The target was a DUF3077 domain-containing protein from Rhizobium, possibly a single domain of it.

Target sequence: MNQLRLRVAIASRWRISPANCGDVFAAPNQRCQSMTDNTTADTDNEQQRLADLAEIGDVDLSQFVPGTFGCHEAMHTASLMLDMTDDHLLQHPAILADPEFYRLAGNVHEALFALYQAIGEKHLAD

Starting nanobody binder, numbered sequentially along its chain: QVQLQESGGGLVQAGGSLRLSCAASGYTGSFRYAGWYRQAPGKEREFVAAINSSGSTDYADSVKGRFTISRDNAKNTVYLQMNSLKPEDTAVYYCAALRFSGRWSVYWGQGTQVTVSS

All structures and shifts in binding described here were computed, and none was checked by experiment.

## Mutant 1

With F31L and L98I, predicted affinity was higher than for the starting design. In the binder's CDR3, Leu98 had rested against target Phe64 and Glu73. Isoleucine, which branches closer to the backbone, kept Glu73 and traded Phe64 for Phe69, while binder Arg103 gained a hydrogen bond to the backbone of target Asp58. Position 31 in CDR1 made no lasting contact either way. Repacking around Ile98 was a plausible explanation, though neither edit was tested alone. This mutant became the working design.

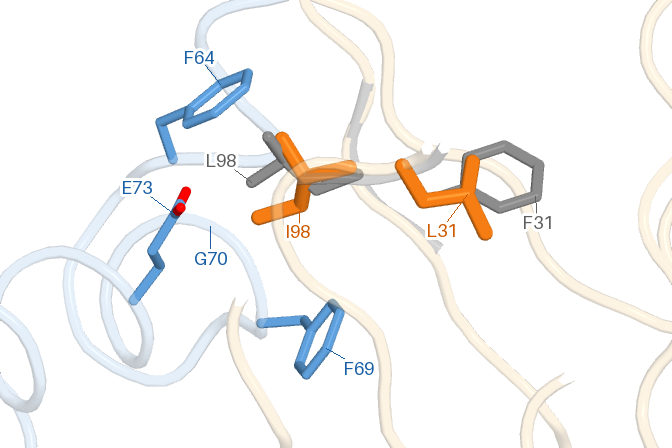
L98I and F31L near target Phe64, Phe69 and Glu73, with old side chains gray, new ones orange and target residues blue. In every panel, a dashed line is a polar contact in that particular model; the discussion ignores those that don't recur across predictions.

## Mutant 2

Y33L, D58G and R103W together were predicted to be severely damaging. Binder Tyr33 in CDR1 had packed against target Phe69, His72, Glu73 and His76 and hydrogen-bonded to His76. Binder Asp58 in CDR2 had hydrogen-bonded to His72 and touched His76. Leucine and glycine lack those polar groups, and tryptophan replaced the arginine that reached the target backbone. The mutant could not be placed reliably on the target and was dropped.

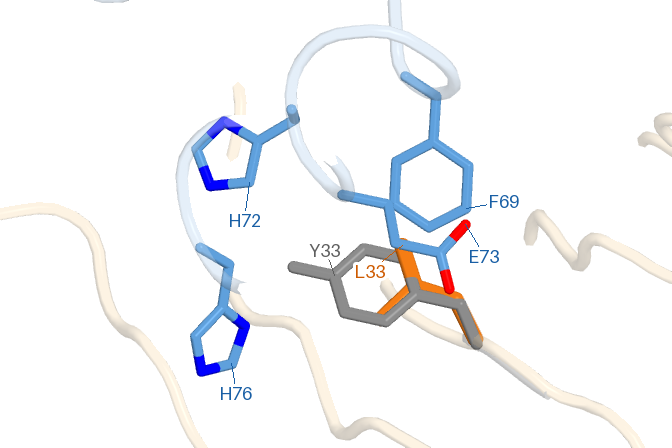
Y33L laid onto the earlier design's pose, beside target Phe69, His72, Glu73 and His76.

## Mutant 3

The mutant carrying G35D and T57R underperformed badly in silico. Binder Gly35 in CDR1 had only grazed target Phe69, and Thr57 in CDR2 had only grazed His76. No dependable binding arrangement emerged. A carboxylate beside a nonpolar ring may have been costly, but the long, charged arginine could also have been responsible.

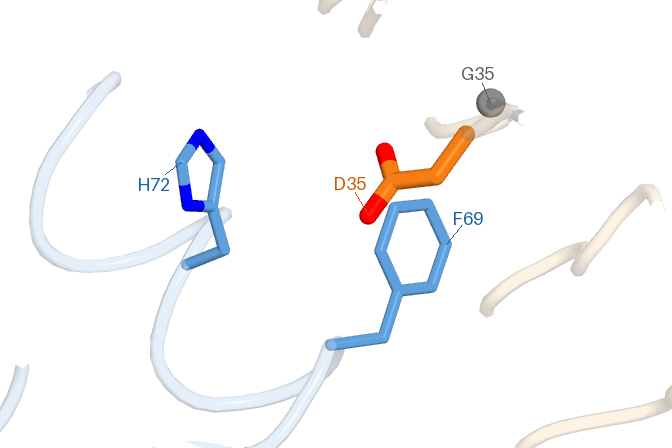
G35D laid onto the earlier design's pose, near target Phe69 and His72.

## Mutant 4

A96L with W104Y was far inferior by the score. In CDR3, Ala96 had sat against target Phe69, and Trp104 had covered target Val59 and Phe64. Leucine needs more room than alanine, while tyrosine offers less nonpolar surface than tryptophan. Either mismatch might explain why the modelled complex became uncertain.

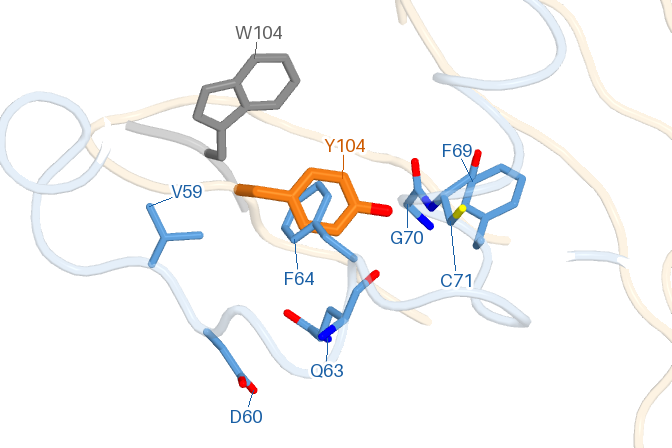
W104Y laid onto the earlier design's pose, near target Val59, Gln63, Phe64 and Phe69.

## Mutant 5

Combining Y33Q, A96L and R103N gave a much lower predicted affinity. Glutamine can form hydrogen bonds but lacks the flat ring that binder Tyr33 had set among target Phe69, His72, Glu73 and His76. Leucine again added bulk beside Phe69, and asparagine has a shorter reach than Arg103. With no trustworthy pose, these effects could not be separated.

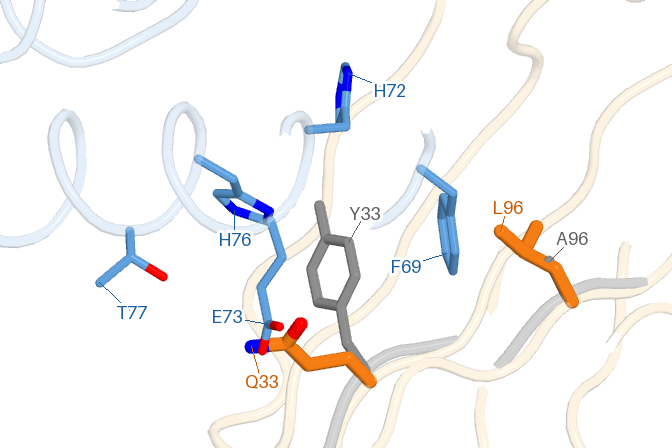
Y33Q and A96L laid onto the earlier design's pose, around target Phe69, His72, Glu73 and His76.

## Mutant 6

V106I was predicted to be tolerated, scoring about level with the working design. Valine and isoleucine at this CDR3 position both lay against target Gln63 and Phe64, so the extra carbon found no new partner. The working design kept valine.

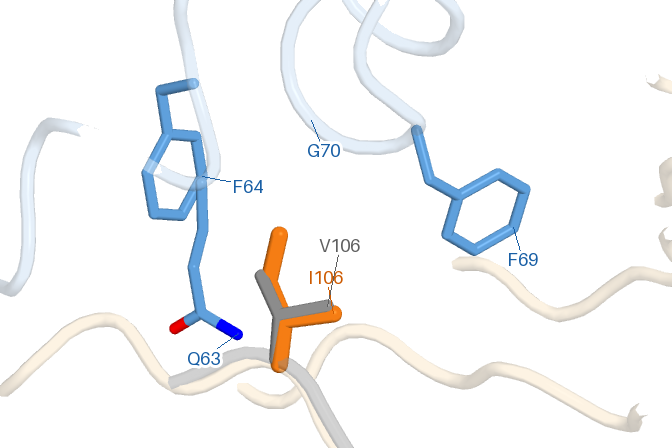
V106I beside target Gln63 and Phe64.

## Mutant 7

Y33T, D58E and G102E were predicted to be highly damaging in combination. Threonine retained a hydroxyl but was probably too short to replace binder Tyr33 at target His76. Glutamate preserved the charge of binder Asp58 while lengthening the side chain that bonded to target His72. Gly102 in CDR3 had no stable contact to lose. The mutant's position on the target remained unresolved.

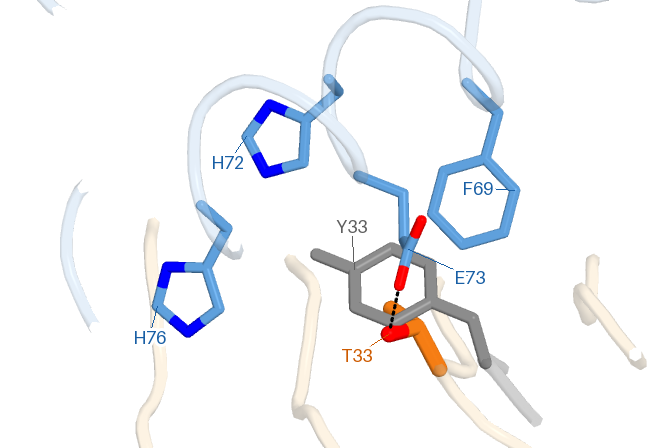
Y33T with target Phe69, His72, Glu73 and His76.

## Mutant 8

The single edit N52H outperformed the working design in silico. Asn52 in CDR2 had merely brushed target Leu80, whereas histidine packed against it. The binder also shifted, and its framework Trp108 gained a hydrogen bond to target Gln63. The ring probably gave Leu80 a broader surface to rest on, although the shift may have contributed too. His52 joined the working design.

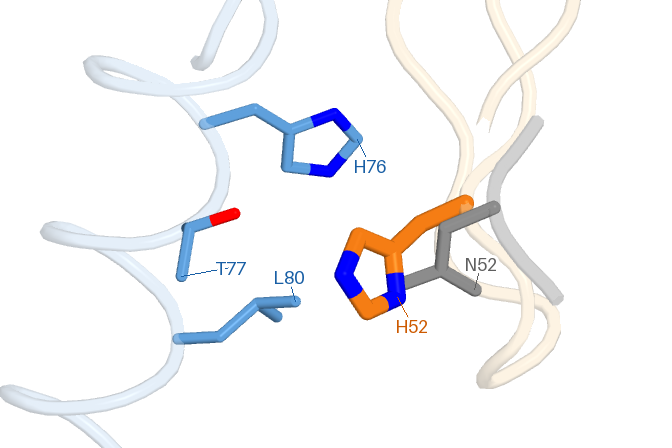
N52H near target His76, Thr77 and Leu80.

## Mutant 9

Predicted affinity was much lower with A96F. Phenylalanine still contacted target Phe69, as alanine had, but the binder moved. Its framework Phe47 picked up Phe69, while Ile98 lost that ring and Trp108 lost its hydrogen bond to target Gln63. Because this edit stood alone, it suggested that bulk at position 96 disrupted the surrounding packing, in keeping with both mutants that carried A96L. Alanine stayed.

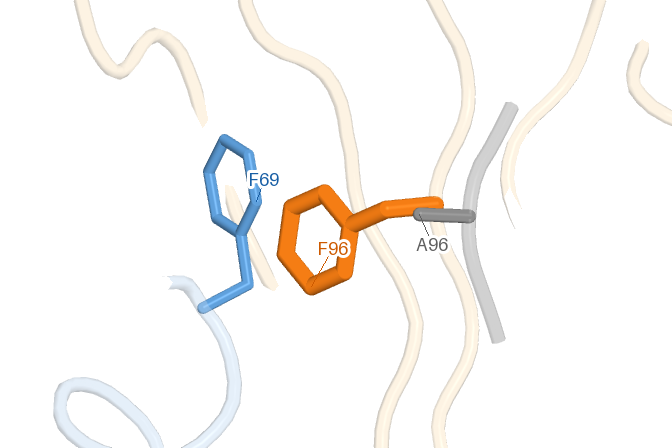
A96F against target Phe69.

## Mutant 10

G35T paired with V106F underperformed by a wide margin in silico and yielded no convincing pose. Threonine introduced a branched side chain where binder Gly35 had lain close to target Phe69. Phenylalanine put a large ring where Val106 had met target Gln63 and Phe64. Crowding at either site was plausible, since tolerance of isoleucine at 106 need not extend to an aromatic ring.

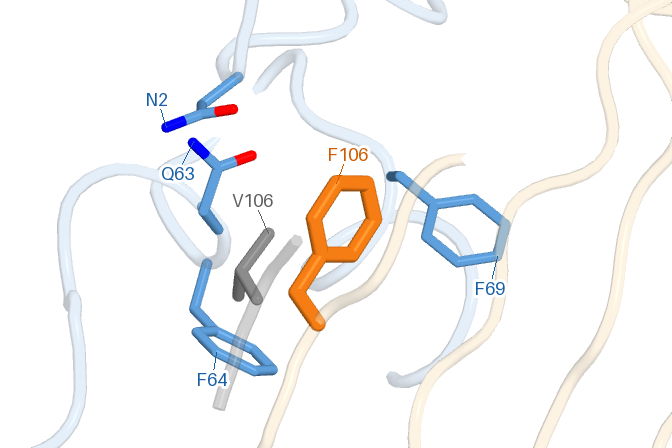
V106F near target Gln63, Phe64 and Phe69.

## Mutant 11

The mutant with Y33W and G35S was greatly inferior by the score. Tryptophan kept binder position 33 aromatic, but it is wider than tyrosine and lacks the hydroxyl suited to bonding with target His76. Serine added a small polar group near target Phe69. Modest as these edits seemed, no reliable complex was predicted.

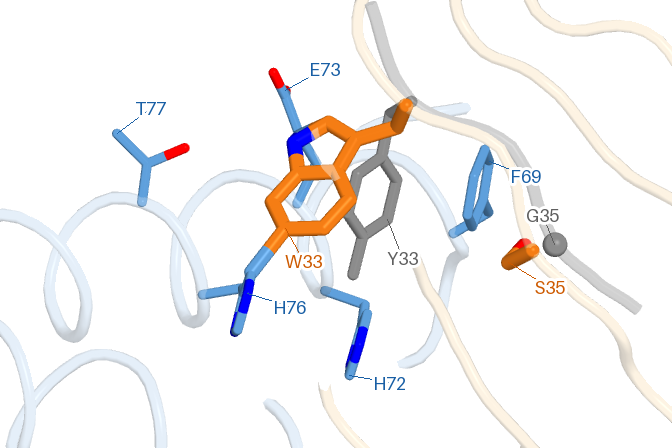
Y33W and G35S near target Phe69, His72, Glu73 and His76.

## Mutant 12

Y33W together with T57N gave a far lower predicted affinity, again without a credible pose. Binder Gly35 was intact this time, and Thr57 had made only glancing contact with target His76. Losing the packing and hydrogen bond of Tyr33 was therefore the likelier cause, though the asparagine could not be excluded.

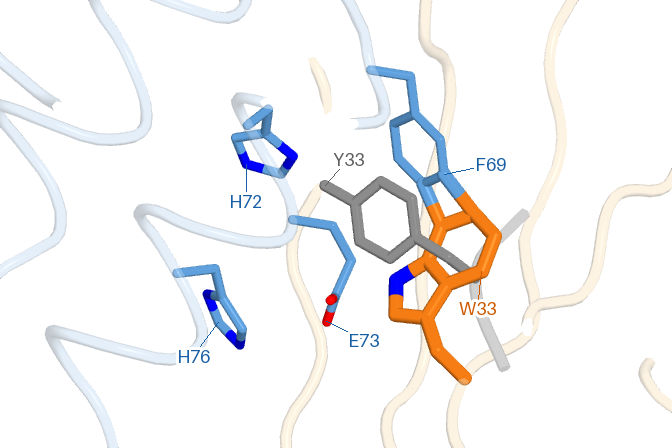
Y33W among target Phe69, His72, Glu73 and His76.

## Mutant 13

R32Y, S54G and G102P were jointly predicted to be advantageous. Arg32 in CDR1 had formed a salt bridge with target Glu73; tyrosine hydrogen-bonded to that residue instead and still packed against it. Binder His52 gained hydrogen bonds to target Glu73 and Thr77, along with packing against His76. Gly54 in CDR2 gave up serine's faint contact with target Leu80, and position 102 still had no steady partner, so any benefit from these edits may have come through loop shape.

Binder Tyr33 lost its contact with target His72, and the hydrogen bonds from binder Arg103 and Trp108 disappeared. The richer network around His52 seemed to outweigh these losses, but no single edit could be credited. All three entered the working design.

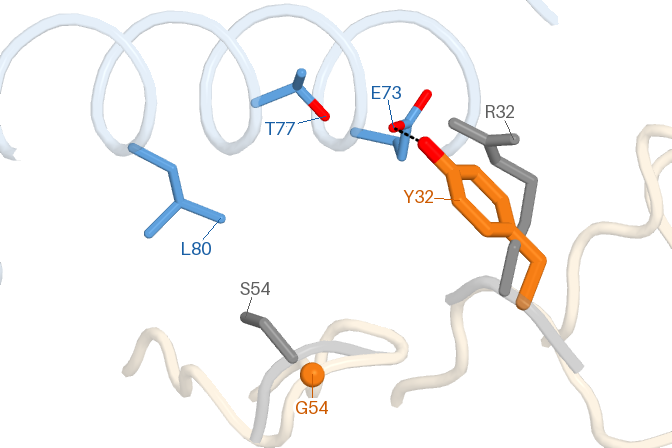
R32Y and S54G near target Glu73, Thr77 and Leu80.

## Mutant 14

A50M with A96P was predicted to be very damaging. Ala50 in CDR2 had just skimmed target Phe69, and binder Ala96 had packed against it. Methionine may have overfilled the space near that ring, while proline removes a backbone hydrogen-bond donor and could have distorted the start of CDR3. The modelling settled on no clear pose.

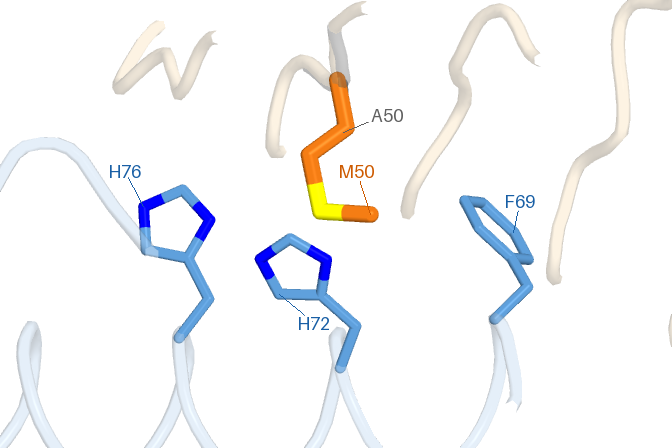
A50M near target Phe69, His72 and His76.

## Mutant 15

Y33H and I98Y produced a mutant that underperformed heavily in silico. Histidine is aromatic and polar, but shorter than binder Tyr33, which had spanned target Phe69, Glu73 and His76. Tyrosine at 98 added bulk where isoleucine had fitted against Phe69 and Glu73. Both edits touched the same patch, and without a dependable structure neither could be singled out.

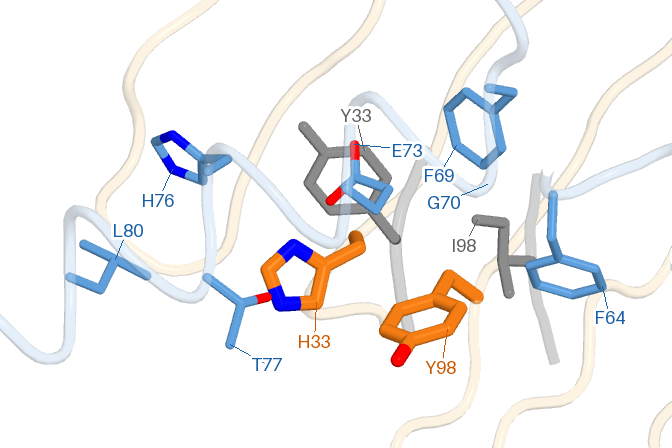
Y33H and I98Y around target Phe64, Phe69, Glu73 and His76.

## Mutant 16

Predicted affinity was sharply lower with Y33G, S56N and D58I. Glycine removed the side chain of binder Tyr33, and isoleucine could not reproduce the hydrogen bond from binder Asp58 to target His72. Asparagine enlarged Ser56 in CDR2, which had hydrogen-bonded to target His76 and touched Leu80. Disturbing the partners of both histidines at once may explain why the binding geometry became uncertain.

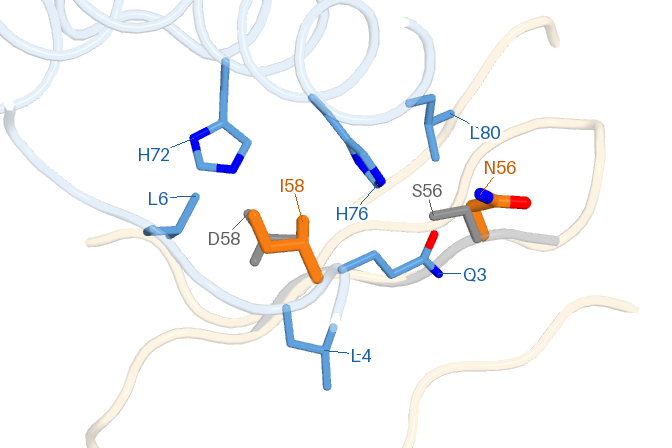
D58I and S56N laid onto the earlier design's pose, near target His72, His76 and Leu80.

## Mutant 17

R103K with V106S was predicted to be tolerated, with essentially no change. Binder Arg103 had by then only grazed target Ile56 and Asp58, and lysine was similarly loose against target Asp58 and Val59. Ser106 kept valine's packing and backbone hydrogen bond with target Gln63 but lost Phe64, while binder Ala50 gained contact with Phe69. A backbone bond needs no particular side chain, which may have softened the exchange. Neither edit was retained.

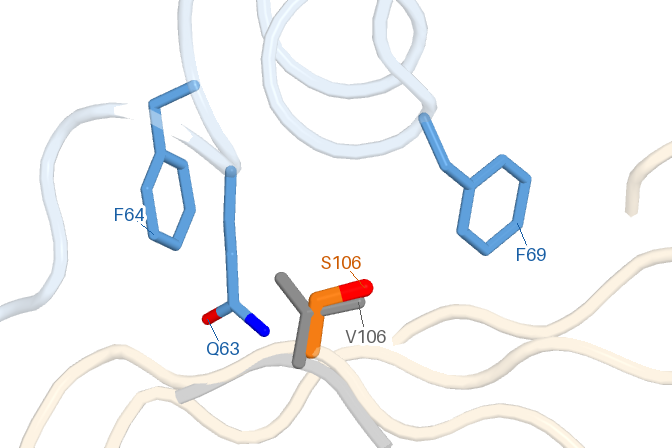
V106S near target Gln63, Phe64 and Phe69.

## Mutant 18

Y32W, G35K and S56F made a mutant that was far inferior by the score and could not be positioned with confidence. Tryptophan removed the hydroxyl of binder Tyr32, a hydrogen-bond partner of target Glu73. Lysine brought length and charge near target Phe69, and phenylalanine could not match the hydrogen bond from binder Ser56 to target His76. Any of these could have contributed.

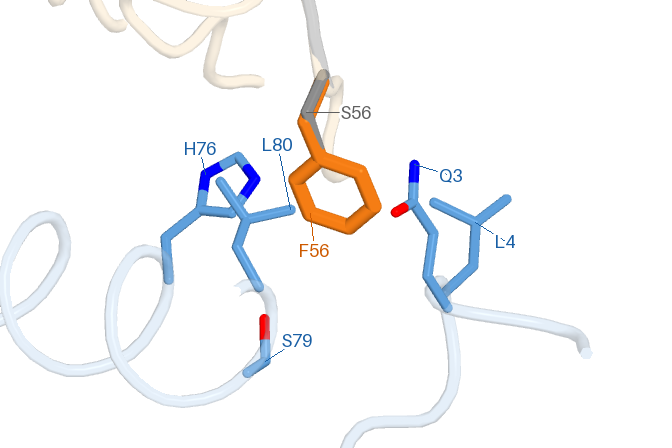
S56F laid onto the earlier design's pose, near target His76, Ser79 and Leu80.

## The final design

The best design was mutant 13, which carried F31L, R32Y, N52H, S54G, L98I and G102P. It was far superior to the starting design by the score, although its predicted interface was only moderately confident.

Final sequence: QVQLQESGGGLVQAGGSLRLSCAASGYTGSLYYAGWYRQAPGKEREFVAAIHSGGSTDYADSVKGRFTISRDNAKNTVYLQMNSLKPEDTAVYYCAAIRFSPRWSVYWGQGTQVTVSS

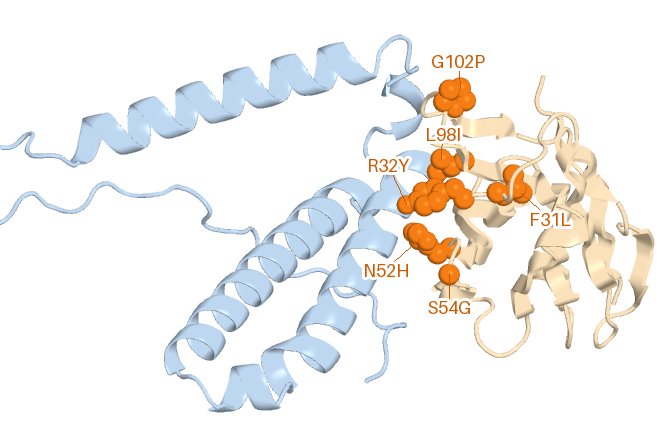
The final complex, with the target pale blue, the binder pale orange and side chains that differ from the start shown as orange spheres.

The predictions favored a binder that enclosed target Phe69 with the rings of Tyr33, Tyr37 and Trp108, a compact Ala96 and a branched, nonpolar Ile98. Nearby, binder Trp104 covered target Val59 and Phe64. Position 106 met target Gln63 and accepted valine, isoleucine or serine.

Along the target helix from His72 to Leu80, the predictions favored side chains that combined packing with hydrogen bonding. Binder Tyr32 engaged Glu73, Tyr33 and Ser56 bonded to His76, and Asp58 bonded to His72, against which Phe47 packed. Binder His52 reached Glu73, His76, Thr77 and Leu80, and N52H was the only edit shown to be advantageous on its own. A salt bridge to Glu73 was not required.

The clearest thing to avoid was a large side chain at binder position 96. Every mutant that replaced binder Tyr33, Gly35 or Asp58 also fared much worse, though always alongside other edits. The predictions thus favored keeping those residues and leaving room for target Phe69.